Side-chain replacements in a minibinder against a Bacteroidota dihydroorotase domain protein

The surface that this binder covered was a stretch of beta sheet with a helix running alongside it. Hydrophobic side chains lined the space between the two, and aspartates and glutamates lay around the edges. It belonged to our target, a dihydroorotase bacterial domain-containing protein from Bacteroidota.

Here is the target sequence: MKYLLFSICCLLGGITLQAQQEYVWDAYGIGFTLADDFVEVTNDEDEFSADGDGMSFSIVPFSNEELDENDLTAYTISIFDELDITRTDAISKIRLNGFVGGYALGASDDTRLFVMGLIDPDSDTNFFVIITFFDDDHVAVEEAIRICKSLHRL

And here is the starting binder, 65 residues long: GILDRLAAFAAAPQGRYDAVAASPEAESMAGRREKLWHRVVAQVLADFYSLDQRPLIREGKIPPQ

Here is the predicted structure of the unmutated complex.
């Protein structure tokens, strides 16, 4: 009885606990959630990065002196053009927990690139979210968007 | 494929199109954007390399039997 009740509670709680984990990019006080298969690789002033099974996630910071909101969309798109990665989706504006930005999704062979540029209107620190995965996979695209929606200032 | 192009990019010096060196103000602005561009592309390169080492389908997909 004890083991059966424990097993049922662990399965229900395990599904929830194994689905998502909180991360913090310490240098900038940015919080977000990733699936529980991700492993943190880098967490410093230059980047945050983590690897999951069939998905890579990273964030790169930039200042208002490097790029501002007016040029963000064109600059984000230019990353794909320079790499000769065909864009399959383009969204110019999105608001996320006080950030303002947009993202682009592109494809090269069976590999996908998702880049979101985000401006913090209340600070000088902004960032690009970079997510890579395989195939035209609706689950992975929805996951990338969900991760970005979890981004917040602590 | 993309990894070969990105590896060649990582080995190349900065200077993504000399057209951004039109004026001192444009050069200063373009220089900062060029450095950011290189940092972002270097990270894309690292992410593709990492993904290629773990060529798995995301959790929640039902692969063909």

Keep in mind that every structure and every effect on binding was computed, and none was measured. In the starting model, the binder's second helix lay along this surface, while its first helix and its C-terminal loop touched the margins.

Let's begin in the second helix with Q43K. The binder's glutamine rested against S58, V60 and I130 on the target's sheet. Compared with the starting design, the mutant showed essentially no change in predicted affinity. The lysine kept those neighbours and added a salt bridge to target E47, but contacts with target I85 and S56 disappeared elsewhere, perhaps cancelling the benefit. Q43 stayed.

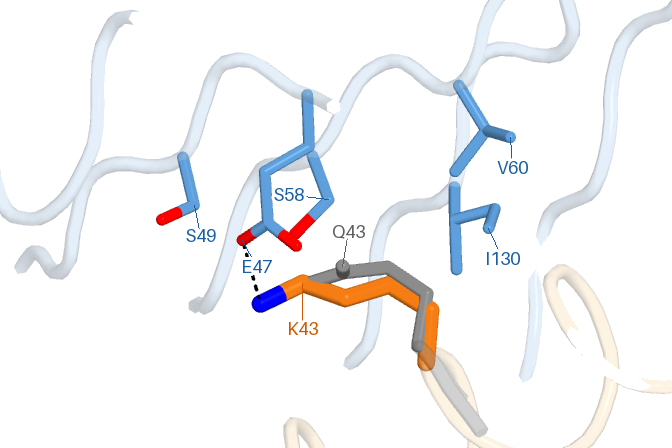
Q43K, with the old side chain in gray, the new one in orange, and target E47, S49, S58, V60 and I130 in blue. Here and below, any dashes link polar atoms that lie close in one sampled model; some don't hold up in repeat predictions, and the text doesn't count them.

R58K replaced an arginine that formed salt bridges with target D37 and E143, hydrogen bonded to the backbone of D53, and lay against G54, M55 and A140. This mutant ranked alongside the starting design in predicted binding. The lysine held no lasting contact, which suggested that those particular interactions were dispensable, at least with a positive charge still present. The replacement was not kept.

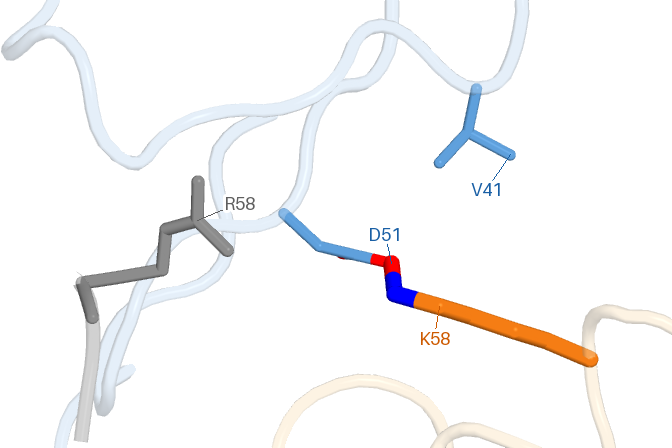
R58K with target V41 and D51, the old binder superimposed on the new pose.

Now to W37F, also in the second helix. The tryptophan leaned on Y75 and E82 of the target's helix, and its backbone hydrogen bonded to Y75. Carrying W37F, the design was predicted to be a stronger binder than the start. The phenylalanine preserved these contacts and also reached target S78 and I79, so the smaller ring may have seated more snugly. Nearby, binder R39 switched its salt bridge from target E66 to E47. This became the best design so far.

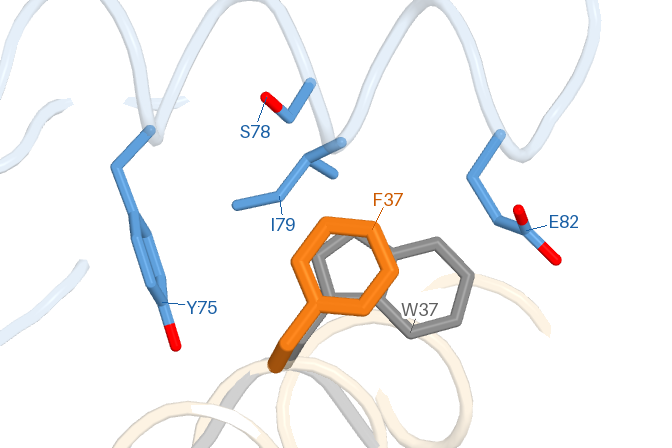
W37F with target Y75, S78, I79 and E82.

F9K, in the first helix, replaced a phenylalanine that had no consistent contact with the target. When it was introduced into the best design so far, modelled binding improved. The lysine made a salt bridge with target D84 and a hydrogen bond to the backbone of E82. Other contacts shifted too, but the likely explanation was that a long, positive side chain could engage this acidic edge. F9K was carried forward.

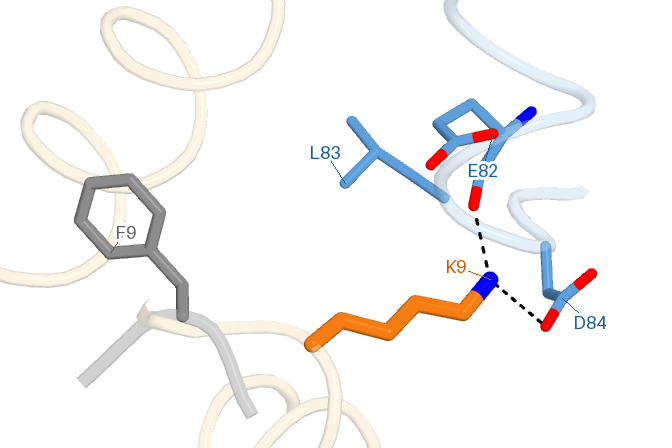
F9K with target E82, L83 and D84, the old binder overlaid on the new pose.

D47P removed an aspartate that hydrogen bonded to target S58 from within the second helix. The prediction was that recognition of the target would deteriorate. The proline touched target S56, but the hydrogen bond was gone, as was the bridge from binder R39 to target E47. Proline also lacks the backbone amide hydrogen that a helix relies on, so it probably strained the main binding helix. D47 was retained.

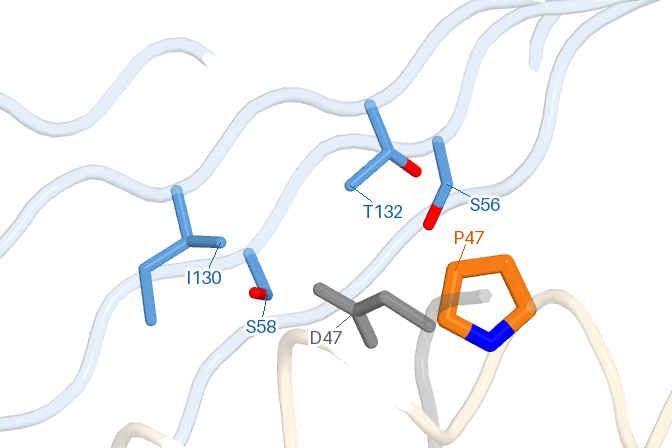
D47P with target S56, S58, I130 and T132.

Out in the C-terminal loop, I62L changed an isoleucine that lay against target E143 and R146. Against the best design so far, it roughly tied on computed binding. The leucine found no regular partner, so these peripheral contacts apparently mattered little. The design kept I62.

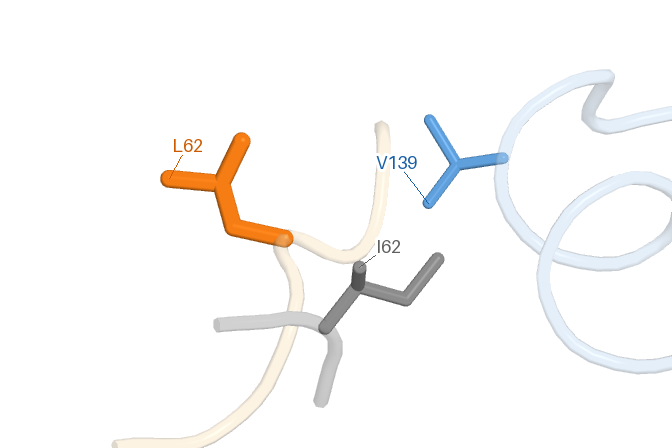
I62L with target V139, the old binder superimposed on the new pose.

R58M brings us back to the arginine that bridged to target D37 and E143, touched D53 through M55 and A140, and by now shared a backbone hydrogen bond with F134. Compared with the best design so far, the mutant showed a loss of predicted affinity. Methionine made no persistent contact, and binder L56 and I57 let go of target D53 and F134. Remember that lysine had also shed this position's contacts, without penalty. The difference suggested that positive charge near these acidic residues counted for more than any specific salt bridge. R58 stayed.

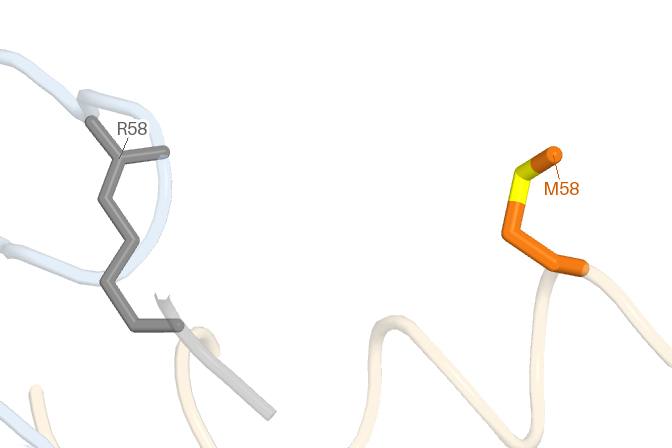
R58M, the old binder overlaid on the new pose, with no target residue near enough to draw.

A12E placed a glutamate in the first helix, where the alanine had no stable contact with the target. With it, the binder ranked above the best design so far in predicted binding. The glutamate made no stable contact either, although binder R39 gained a hydrogen bond to the backbone of target D46. The contacts offered no clear explanation for the gain. A12E joined W37F and F9K.

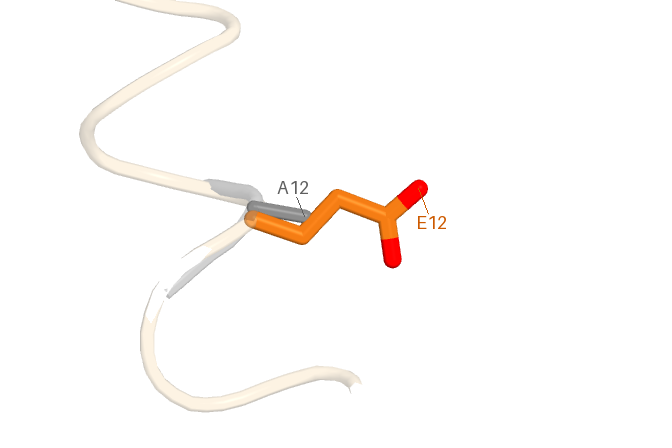
A12E, with no target residue near enough to draw.

Further along the first helix, R16N removed an arginine that was paired with target E82. Carrying it, the design was expected to be a weaker binder than the best design so far. The short, neutral asparagine did not engage the target, and the bridge between binder R32 and target E65 vanished as well. Losing these charge pairs was the probable cause, and R16 remained.

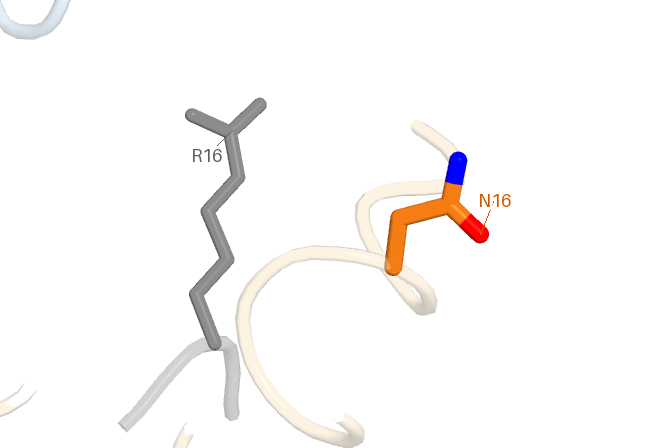
R16N, the old binder superimposed on the new pose, with no target residue in drawing range.

G60I changed a loop glycine that only grazed target V139 and E143. When it went into the best design so far, modelled binding weakened. The isoleucine did settle against V139, so the contacts alone did not account for this. Possibly the loop needed a backbone shape that glycine adopts easily and a branched residue resists. The glycine was kept.

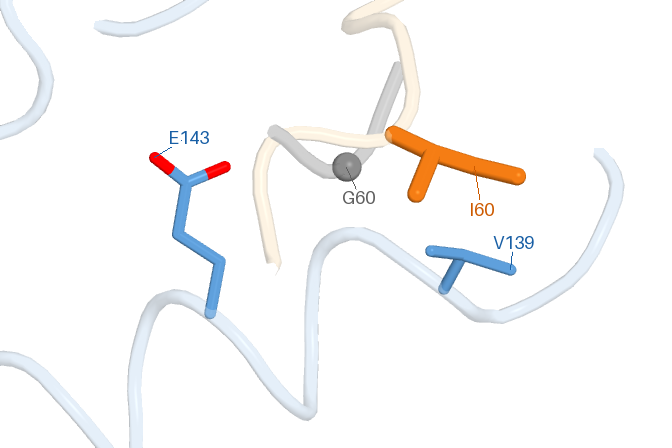
G60I with target V139 and E143.

Early in the second helix, R32I replaced the arginine that formed a salt bridge with target E65. With this replacement, recognition of the target was predicted to worsen. The isoleucine nestled against target F62, N64, L67 and F128, while binder K9 and R39 lost their hydrogen bonds to the target backbone. The new packing seemingly could not make up for the charge pair and those bonds. R32 stayed in place.

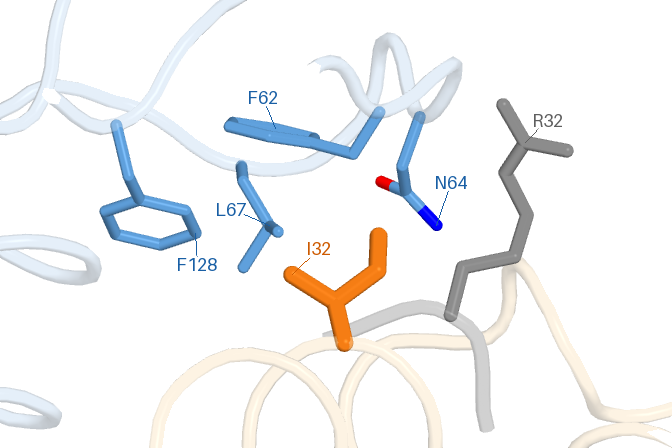
R32I with target F62, N64, L67 and F128, the old binder overlaid on the new pose.

Toward the other end of that helix, D52H replaced an aspartate that just brushed target F134. Against the best design so far, it won on computed binding by a wide margin. The histidine lay against F134 and hydrogen bonded to target T111. Binder R58 gained a salt bridge to target D53, while binder I2 lost its contacts. The ring probably suited this spot by offering both a flat face and a polar nitrogen, and removing a negative charge near target D110 may also have helped. D52H was carried forward.

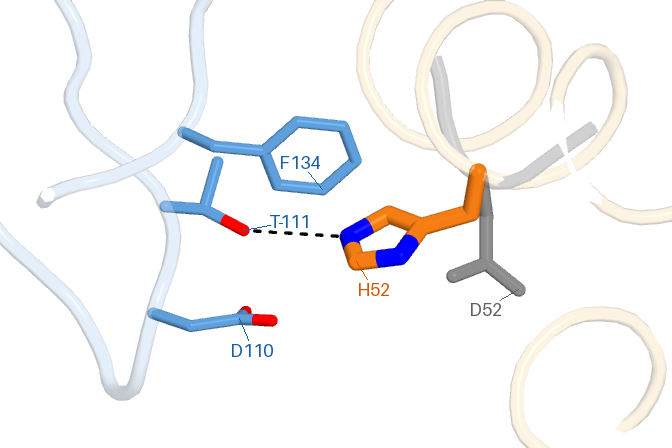
D52H with target D110, T111 and F134.

M29K altered a second-helix methionine in glancing contact with target E65. Compared with the best design so far, the mutant showed about the same predicted affinity. The lysine likewise only skimmed E65 and formed no salt bridge, so simply adding a positive charge near an acid did not appear to be enough. M29 was retained.

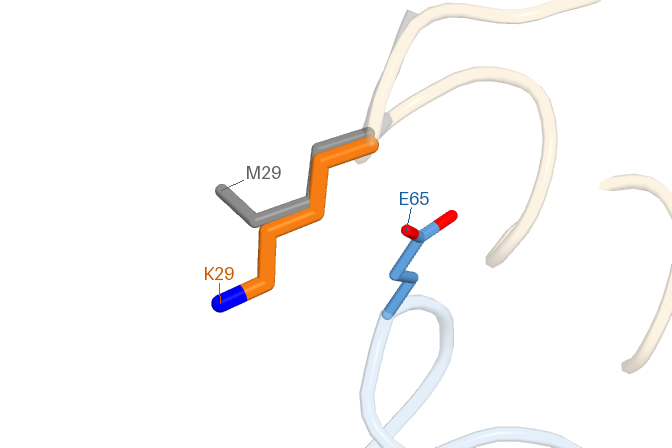
M29K with target E65.

R54M, late in the second helix, replaced an arginine that lay against target D51 and G52 and hydrogen bonded to their backbones. The mutant ranked level with the best design so far in modelled binding. Methionine kept only a faint contact with G52, which implied that neither the hydrogen bonds nor the charge were essential here. The replacement was not adopted.

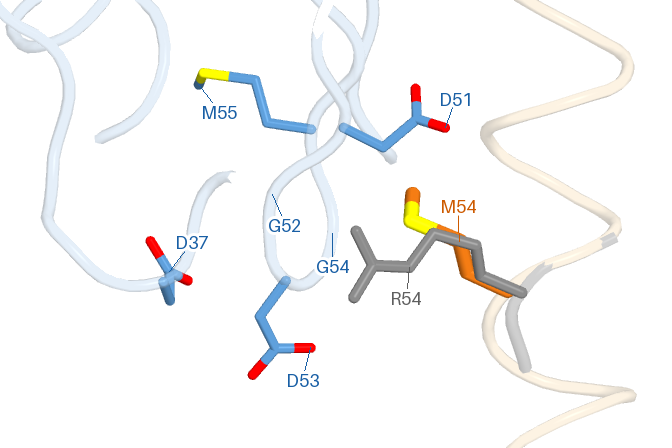
R54M with target D37 and D51 through M55.

Back in the first helix, P13I replaced a proline with no sustained target contact. Carrying it, the design was predicted to bind much like the best design so far. The isoleucine touched target E82, and binder K9 gained a salt bridge to the same residue, but binder R58 lost its bridge to target D53. Gains and losses may have balanced. P13 stayed.

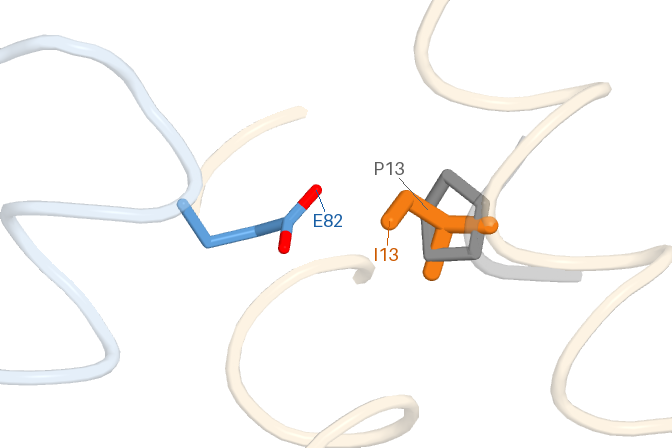
P13I with target E82.

R54I revisited the arginine that held the backbone of target D51 and G52. When it was introduced into the best design so far, predicted binding weakened. The isoleucine still touched both residues, without hydrogen bonds, and binder R39 lost its hold on target D46, E47 and V60. Since methionine had been tolerated, lost charge was an unlikely explanation. More plausibly, a side chain branched close to the backbone disturbed how the helix sat. The design kept R54.

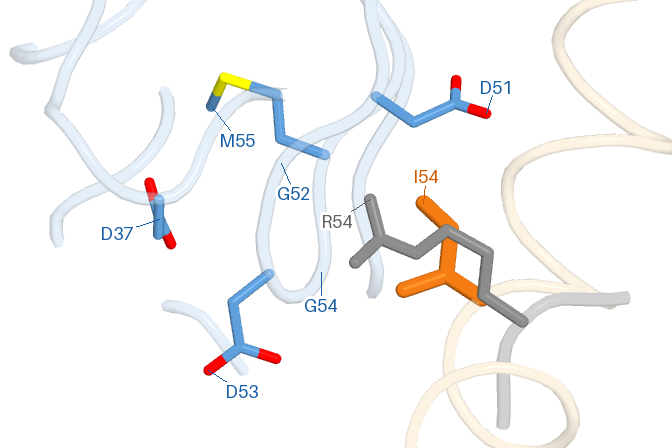
R54I with target D37 and D51 through M55.

F48I changed a second-helix phenylalanine that sat among target I85, T111, L113 and T132. Recognition of the target was predicted to continue largely unaltered. The isoleucine held on to T111 and T132 and gave up the others, so a smaller hydrophobic side chain seemed sufficient. F48 remained.

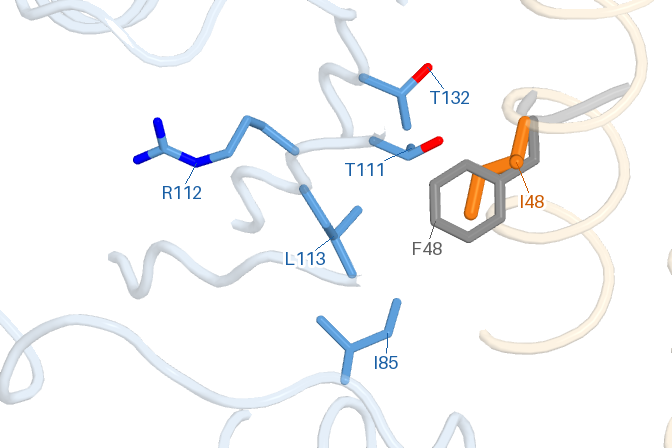
F48I with target I85, T111, R112, L113 and T132.

R32N put an asparagine in place of the arginine paired with target E65. Against the best design so far, it lost heavily on predicted binding. The binder could not be placed on the target reliably, so there were no new contacts to interpret. Both replacements here removed the positive charge, and isoleucine may have softened that loss through packing that asparagine could not supply. R32 was kept.

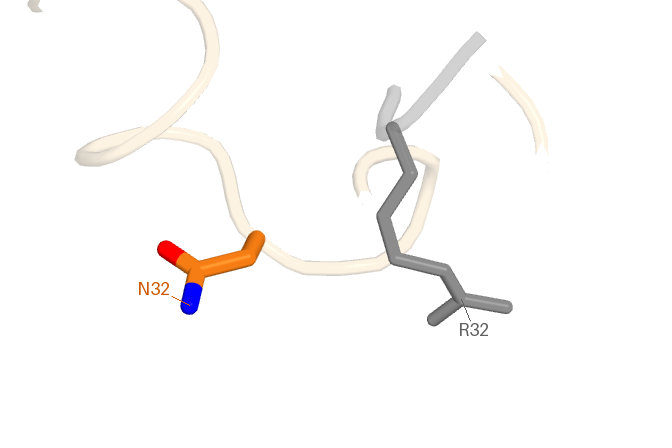
R32N, the old binder superimposed on the new pose, with no target residue near enough to draw.

That left F9K+A12E+W37F+D52H as the best design overall. It was predicted to bind far better than the start, and its interface was modelled with confidence.

Here is its sequence: GILDRLAAKAAEPQGRYDAVAASPEAESMAGRREKLFHRVVAQVLADFYSLHQRPLIREGKIPPQ

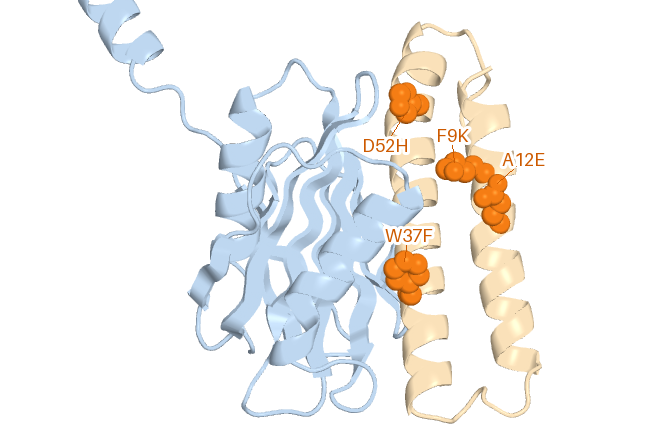
The whole final complex, with the target in pale blue, the binder in pale orange, and the side chains of F9K+A12E+W37F+D52H as orange spheres.

So what did this target want from a binder? The predictions favored a long helix laying binder L36, F37, V40, V41, V44, F48 and L51 across the hydrophobic strip that included target Y75, I79, L83, L113, F128, I130 and F134. Most of those binder positions were never varied, so their role was inferred from contacts. Phenylalanine did better than tryptophan at 37, either phenylalanine or isoleucine served at 48, and the largest gain came from histidine at 52, which could both pack and hydrogen bond.

Around that core, the predictions favored positive side chains at particular binder positions: lysine at 9 facing target D84, arginine at 16 facing E82, arginine at 32 facing E65, and arginine or lysine at 58. Extra lysines at 29 or 43 brought no advantage, while glutamate at 12 helped for reasons that stayed unclear. What they disfavored was neutralizing 16, 32 or 58, putting proline into the binding helix at 47, and introducing isoleucine at 54 or in place of the loop glycine at 60.